# Fitting a minibinder to a grapevine virus dioxygenase domain

The surface this binder covers is made mostly of beta strands and their flanking loops, with hydrophobic side chains lying among charged ones. It belongs to the Fe2OG dioxygenase domain of the RNA replication protein of Grapevine virus A.

Target sequence: SYDHCLIQRYTAGGSIGFHADDEPCYLPGGSVVTVNLHGDATFEVKENQSGKIEKKELHDGDVYVMGPGMQQTHKHRVTSHTDGRCSITLRNKT

The starting minibinder, 92 residues long: MRDEVFFVISSNGVDIEFAFIDGKFVVPLERPDNELHIARLSDEALEFFRAVADEHSEPSEEGQGEFVVRFRNYVFKIKADGDDVKIELITA

Backbone model:
């Protein structure tokens, strides 16, 4: 189950370097679900051990799920292509 | 009495269901561990999440607040406290 919801809006060209959603307040090993709205983005996930990157294009109405354990074994980066893009992210808090 | 709303999201032939129970989203964890899944929202789920985003549309909605989202015959109360958001189903 998910008991935390984060709503964010972005500008085009905005990007954060590769990171994990592993803050102490989140349940370790929990899944992360993100709904992408009102714009396009490029989603990249990098496996820590191999350095291999999987790259996906997100459009309005797409959702991505990073499964259990992924925040401990991978990092991800999202680059916004549309002003006003919105994300709704569901997580578990401890 | 149950406070349940279900949404179905398909990912590579695997349906991901959302249930809203006691102010929490519940997703079955039957997916393979340590994998990325990409899916397209159904029209129903998209309508719900668009309504949530539209009600919380101002970028600087910091601190506390309550607002209401109507979705079909359901009414949700959404409480924001900084970056924490809780969603409660209120029967329409």
């Amino acid at each position: 189950s998910y008991d935390h919801c984060l709503i964010q809006r972005y500008t085009a060209g905005g990007s954060i370097g590769f990171h994990a959603d592993d803050e102490p307040c989140y349940l370790p090993g929990g899944s992360v679900v993100t709904v992408n709205l009102h714009g396009d983005a490029t989603f990249e996930v990098k496996e820590n051990q191999s350095g291999k990157i999987e790259k996906k294009e997100l459009h309005d109405g797409d959702v991505y799920v990073m499964g259990p354990g992924m925040q401990q074994t991978h990092k991800h980066r999202v680059t916004s292509h549309t002003d006003g893009r919105c994300s709704i992210t569901l997580r578990n808090k401890t | 009495m149950r406070d349940e709303v279900f949404f179905v999201i398909s990912s590579n032939g695997v349906d991901i269901e959302f249930a809203f129970i006691d102010g929490k989203f519940v997703v079955p964890l039957e997916r393979p561990d340590n994998e990325l899944h990409i899916a397209r929202l159904s029209d129903e789920a998209l309508e719900f999440f668009r309504a949530v985003a539209d009600e919380h549309s101002e970028p600087s909605e910091e601190g506390q607040g309550e607002f209401v989202v109507r979705f079909r015959n359901y009414v949700f109360k959404i409480k924001a406290d900084g970056d924490d958001v809780k969603i409660e189903l209120i029967t329409a």

Every structure and binding effect here is a computational prediction, with no experimental measurement behind it. At each step, a script makes swaps in the incumbent, the best binder so far, and the result is compared with it.

## 1. What do p.Lys24Glu and p.Asp83Ser do?

The pair is predicted to be neutral. Reversing a charge in strand 3 and removing one from a loop leaves the binder, like the starting design, without a reliable placement on the target. The start remains the incumbent.

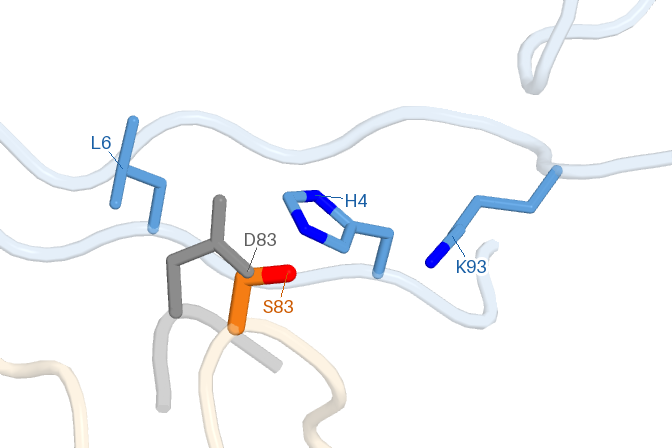
The p.Asp83Ser swap near target His4, Leu6 and Lys93, with the old side chain gray, the new one orange and target residues blue. Only one of the repeated predictions is pictured each time, with dashes for its possible hydrogen bonds; a bond that most other predictions lack is treated as absent in the text.

## 2. Does p.Arg50Lys matter?

No change in affinity is expected, and the swap is dropped. Helix 1 keeps its positive charge, but neither version docks convincingly, so we learn little about this position.

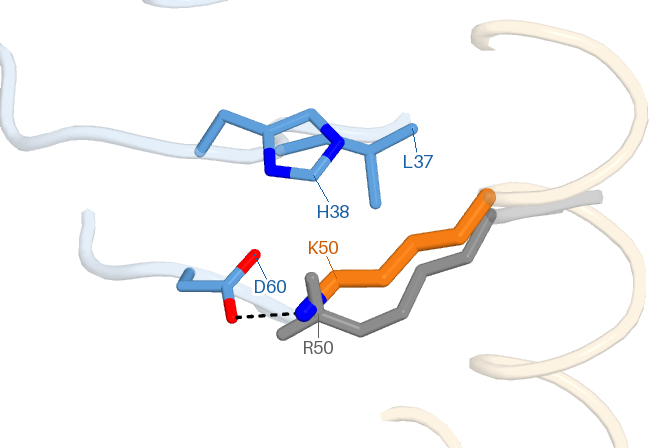
The p.Arg50Lys swap with target Leu37, His38 and Asp60.

## 3. How do p.Pro28Arg and p.Asp84Thr fare?

The modelled interaction gets stronger, and this becomes the incumbent. A defined pose emerges, with the binder's Thr84, in strand 7, resting against target His4. Arg28, in strand 3, finds no consistent partner. Both new residues suit strands better than those they replace, which may help, but neither is tested alone.

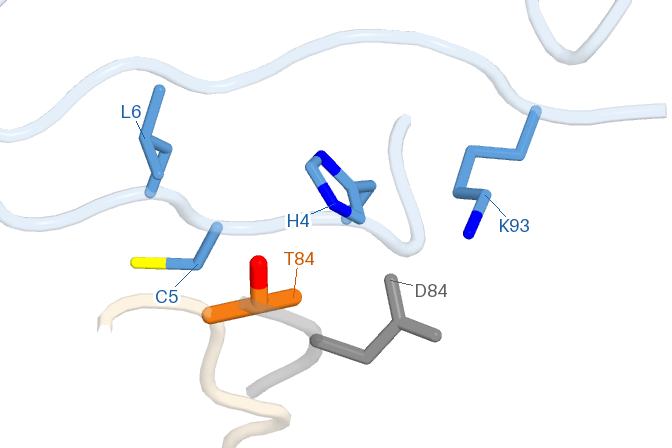
The p.Asp84Thr swap beside target His4, Cys5, Leu6 and Lys93.

## 4. What follows from p.Glu35Ile and p.Phe49Met?

They are expected to reduce affinity sharply and are discarded. The incumbent's loop residue Glu35 forms a backbone hydrogen bond with target Gly67, while its Phe49, in helix 1, lies on target Val35 and Ile88. After the swaps, the pose is uncertain. Flexible methionine may fill that hydrophobic patch less well than a ring, though Ile35 could also be responsible.

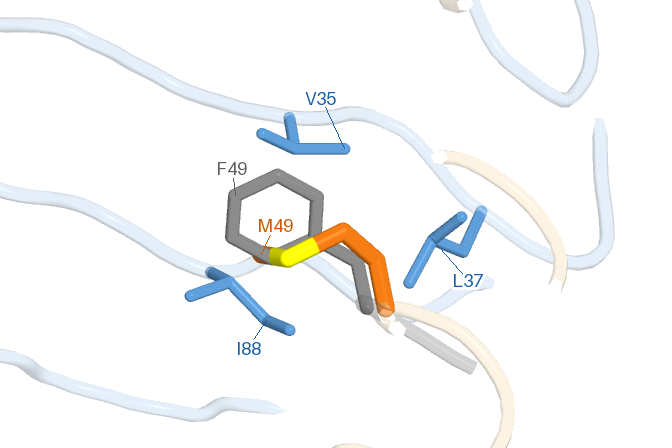
The p.Phe49Met swap with target Val35, Leu37 and Ile88.

## 5. What about p.Phe18Leu with p.Asp33Gln?

This combination is predicted to be deleterious, so the incumbent stays. Binder position 18, in strand 2, only grazes target Leu90 either way. Loop residue Gln33 sits closer against target Pro68 than aspartate does, but the binder's Pro32 loses that contact, and its Asp83 loses a backbone hydrogen bond to target Ile7. New contacts from binder Asn34 and Leu36 apparently do not compensate.

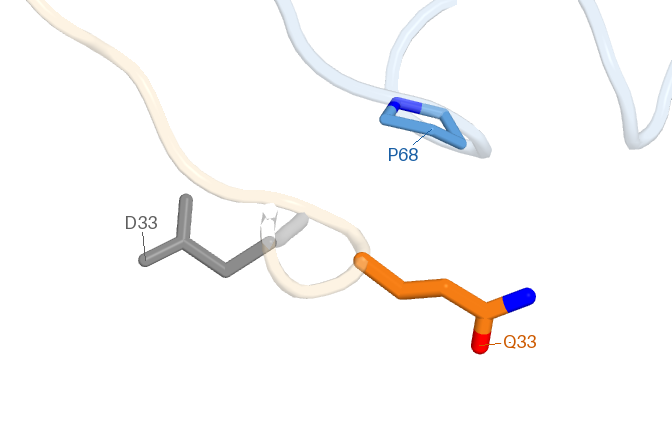
The p.Asp33Gln swap next to target Pro68.

## 6. Where do p.Arg40Val and p.Phe49Tyr lead?

The modelled interaction gets much weaker, with no dependable pose, and both are dropped. The incumbent's Arg40, in strand 4, forms a salt bridge with target Asp62 and a hydrogen bond to the target's Asp60 backbone. Valine's side chain can do neither. Tyrosine, meanwhile, brings a hydroxyl to a hydrophobic patch, so either swap could be costly.

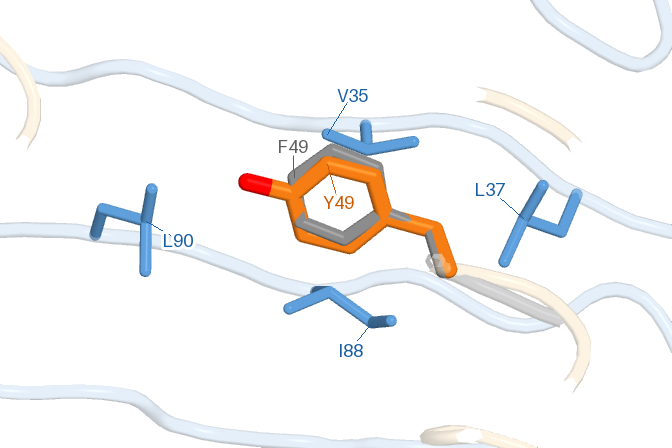
The p.Phe49Tyr swap with target Val35, Leu37, Ile88 and Leu90.

## 7. What does p.Asp33Glu do alone?

It is expected to reduce affinity and is not kept. Both acids merely brush target Gly67 and Pro68. As in step 5, binder Asn34 and Leu36 gain contacts while Asp83 loses its backbone bond. A longer side chain may shift the binder, but local contacts do not explain the decline.

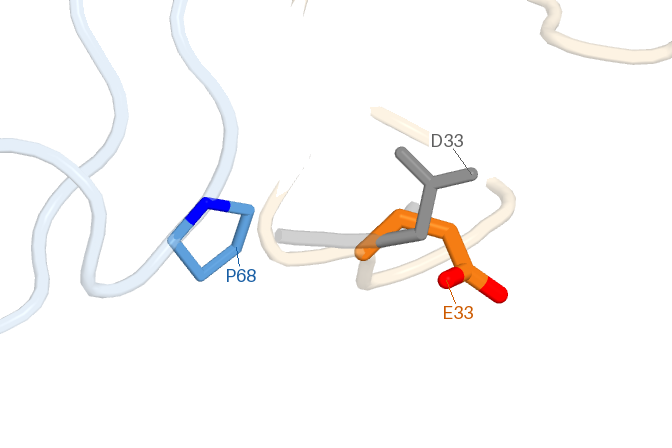
The p.Asp33Glu swap near target Pro68.

## 8. How do p.Phe25Gly and p.Asp54Glu play out?

Together they are predicted to be deleterious and are set aside. Glycine removes the strand 3 ring that covers target Leu90. In helix 1, Glu54 gives up aspartate's hydrogen bond to target His38 and only skims target Arg9. Both losses plausibly count, despite new contacts with target Tyr2.

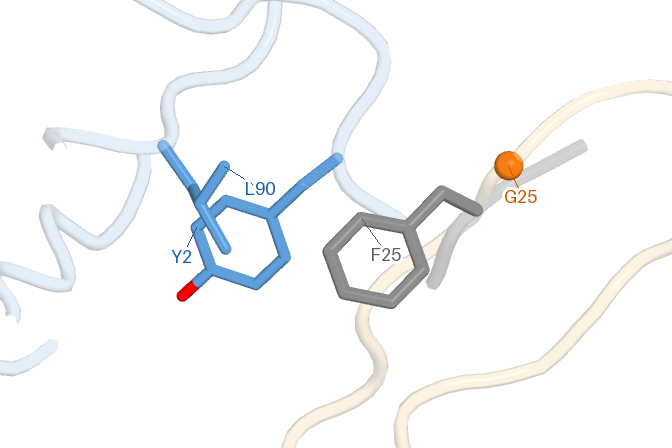
The p.Phe25Gly swap with target Tyr2 and Leu90.

## 9. What happens with p.Arg40Lys and p.Ala53Gly?

The predicted effect is neutral, and the incumbent holds. Lys40 preserves the salt bridge to target Asp62 without arginine's other contacts, suggesting that charge is what matters most here. Gly53, in helix 1, loses alanine's backbone hydrogen bond to target Arg9. The binder's Asp83 backbone bond also goes, so its loss alone cannot readily explain the earlier declines.

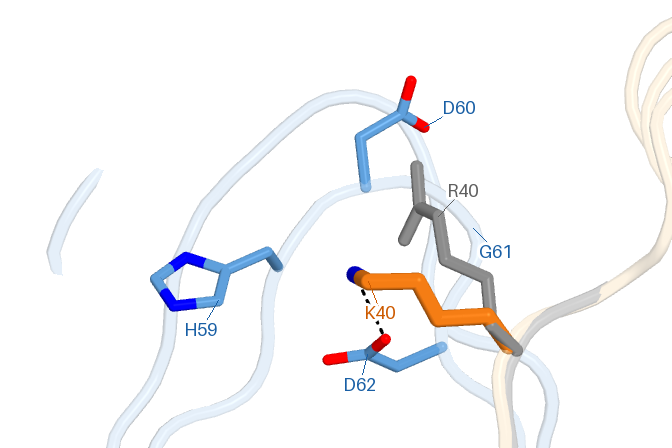
The p.Arg40Lys swap beside target His59, Asp60, Gly61 and Asp62.

## 10. What is the effect of p.Asn34Glu and p.Ile38Gln?

The modelled interaction weakens, and neither is kept. Loop position 34 trades a hydrogen bond to the backbone of target Pro68 for one to target Thr73. In strand 4, Ile38 lies against target Lys56 and Tyr64, whereas glutamine hydrogen-bonds to target Glu57 and Asp62. Polar bonds, which compete with water, may be poor payment for lost packing.

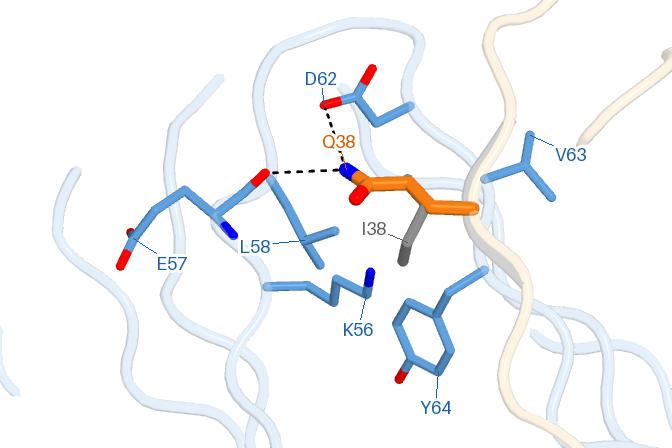
The p.Ile38Gln swap with target Lys56, Glu57, Leu58, Asp62, Val63 and Tyr64.

## 11. How does the binder take p.Leu29Phe and p.Leu41Val?

Affinity is expected to fall, the pose becomes unreliable, and the incumbent stays. Its Leu29, in strand 3, touches target Val65, while loop residue Leu41 covers target Gly61 and Val63 and makes a backbone bond to the former. Phenylalanine may crowd the first site, or valine may fall short in the second.

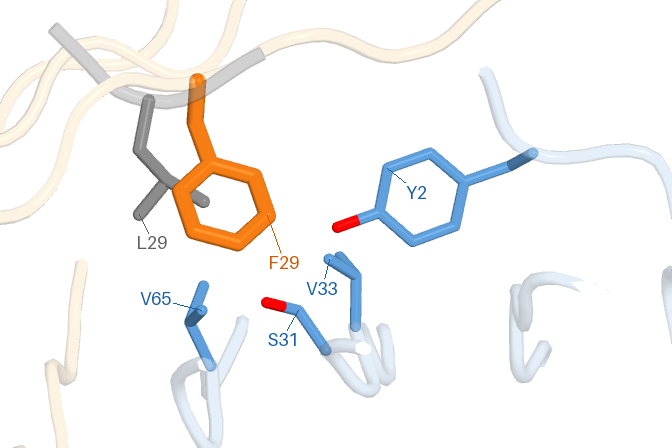
The p.Leu29Phe swap among target Tyr2, Ser31, Val33 and Val65.

## 12. Does p.Pro32Gln make a difference?

It is predicted to be neutral and is not adopted. Glutamine leans on target Pro68 as proline does, so this binder loop seems not to need the rigid ring.

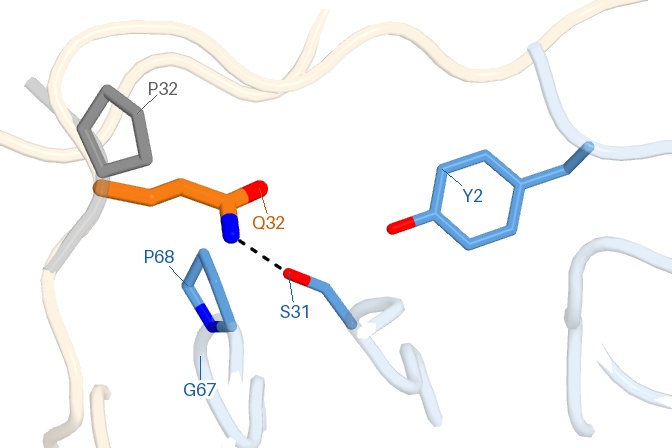
The p.Pro32Gln swap with target Tyr2, Ser31, Gly67 and Pro68.

## 13. What comes of p.Leu36Trp with p.Phe49Tyr?

The pair is predicted to be strongly deleterious, leaves no trustworthy pose and is rejected. The incumbent's Leu36, in strand 4, nestles against target Phe43, Lys56 and Tyr64, where tryptophan may be too bulky. Every replacement of Phe49 has accompanied a large decline, though always alongside another swap.

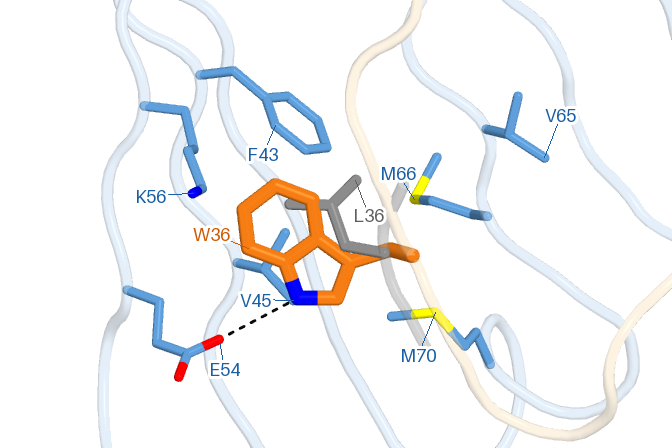
The p.Leu36Trp swap with target Phe43, Val45, Glu54, Lys56, Val65, Met66 and Met70.

## 14. What do p.Ile38Phe and p.Ser57Phe bring?

They are expected to enhance affinity, giving a new incumbent. Phe38 retains isoleucine's contacts and also reaches target Phe43 and Leu58. In helix 1, Phe57 exchanges serine's hydrogen bond to target Arg9 for packing across target Ile7, Gln8, Arg9 and Cys86. Both rings probably bury more nonpolar surface, though their contributions cannot be separated.

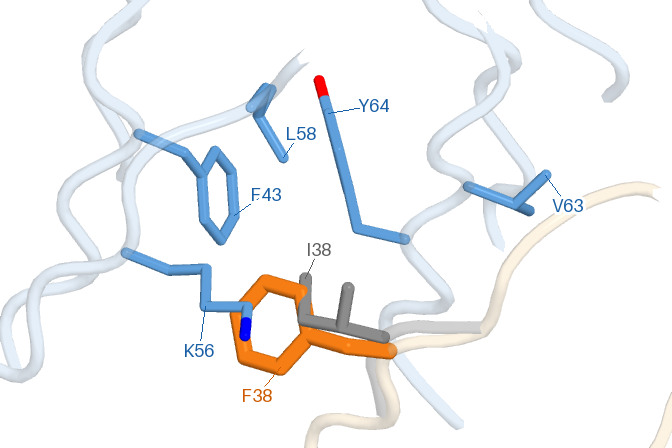
The p.Ile38Phe swap against target Phe43, Lys56, Leu58, Val63 and Tyr64.

## 15. How does p.His37Lys compare?

The modelled interaction is essentially unchanged, as is the incumbent. This strand 4 position bonds to target Val65 backbone to backbone, which either residue can do.

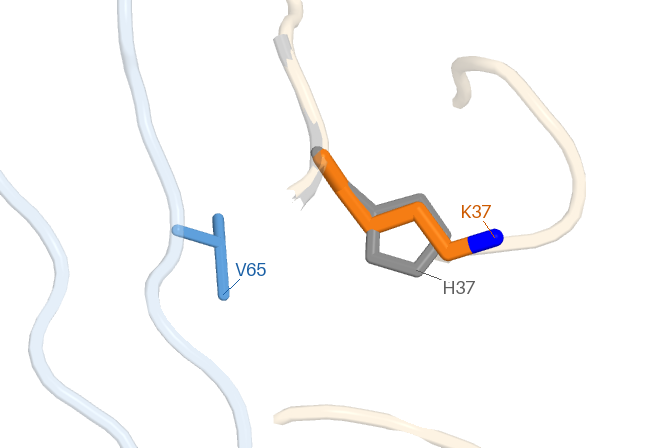
The p.His37Lys swap beside target Val65.

## 16. What does p.Leu41Met change?

Its predicted effect is neutral, so leucine stays. Methionine keeps the contacts with target Gly61 and Val63 and extends to target Val35. Either long hydrophobic side chain seems adequate.

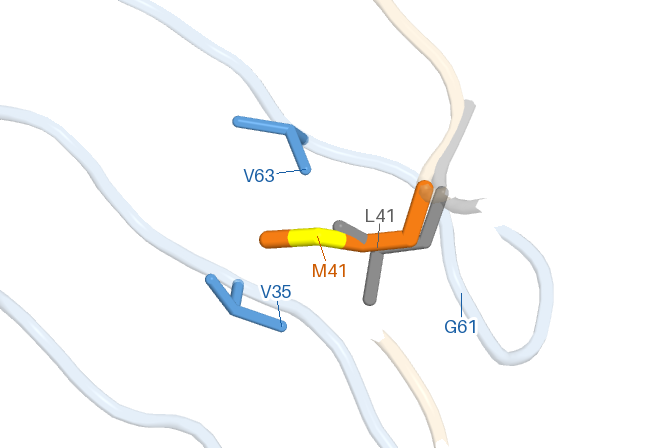
The p.Leu41Met swap with target Val35, Gly61 and Val63.

## 17. How does p.Leu29Val turn out?

This swap is predicted to be beneficial and joins the incumbent. Valine rests on target Ser31 instead of Val65. Elsewhere, binder Ile16 meets target Val33, and binder Lys24 and Lys86 reach target Asp3. A smaller, strand-favoring residue may let the sheet settle closer, consistent with possible crowding by phenylalanine in step 11.

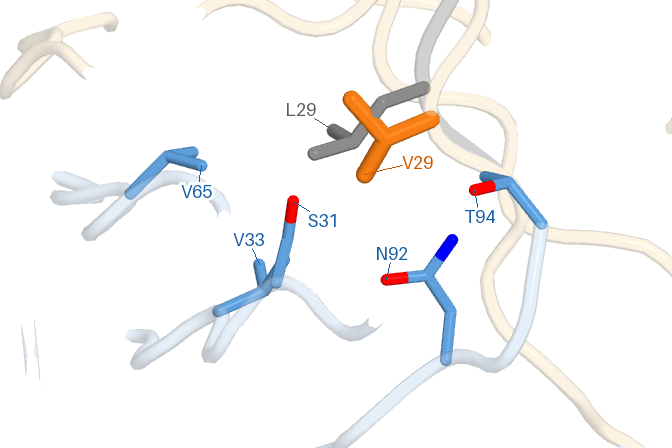
The p.Leu29Val swap with target Ser31, Val33, Val65, Asn92 and Thr94.

## What this target wants

The best design carries p.Pro28Arg, p.Leu29Val, p.Ile38Phe, p.Ser57Phe and p.Asp84Thr. It has a confidently modelled interface and is predicted to bind far better than the start.

Its sequence: MRDEVFFVISSNGVDIEFAFIDGKFVVRVERPDNELHFARLSDEALEFFRAVADEHFEPSEEGQGEFVVRFRNYVFKIKADGDTVKIELITA

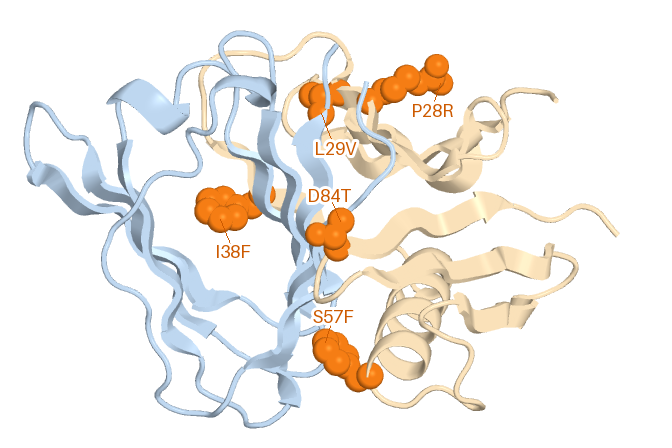
The final complex, with the target pale blue, the binder pale orange and side chains that differ from the start as orange spheres.

The predictions favor a binder whose strand 4 and flanking loops pair backbone to backbone with target Gly61, Val63, Val65 and Gly67, while Asp83 and Val85 pair with target Ile7 and Cys5. Around that frame, they favor phenylalanine at binder position 38 near target Tyr64, at 49 on target Val35 and Ile88, at 57 on target Ile7 and at 25 on target Leu90. Binder position 29 suits compact valine, 36 leucine, and 41 leucine or methionine.

Among polar contacts, the models favor a positive residue at binder position 40 facing target Asp62, and retain Asp54 by target His38 and Thr84 by target His4. They disfavor lengthening Asp33. More tentatively, since these swaps came in pairs, they argue against replacing Phe49 or Phe25, adding bulk at 29 or 36, shortening 41, or making 38 polar.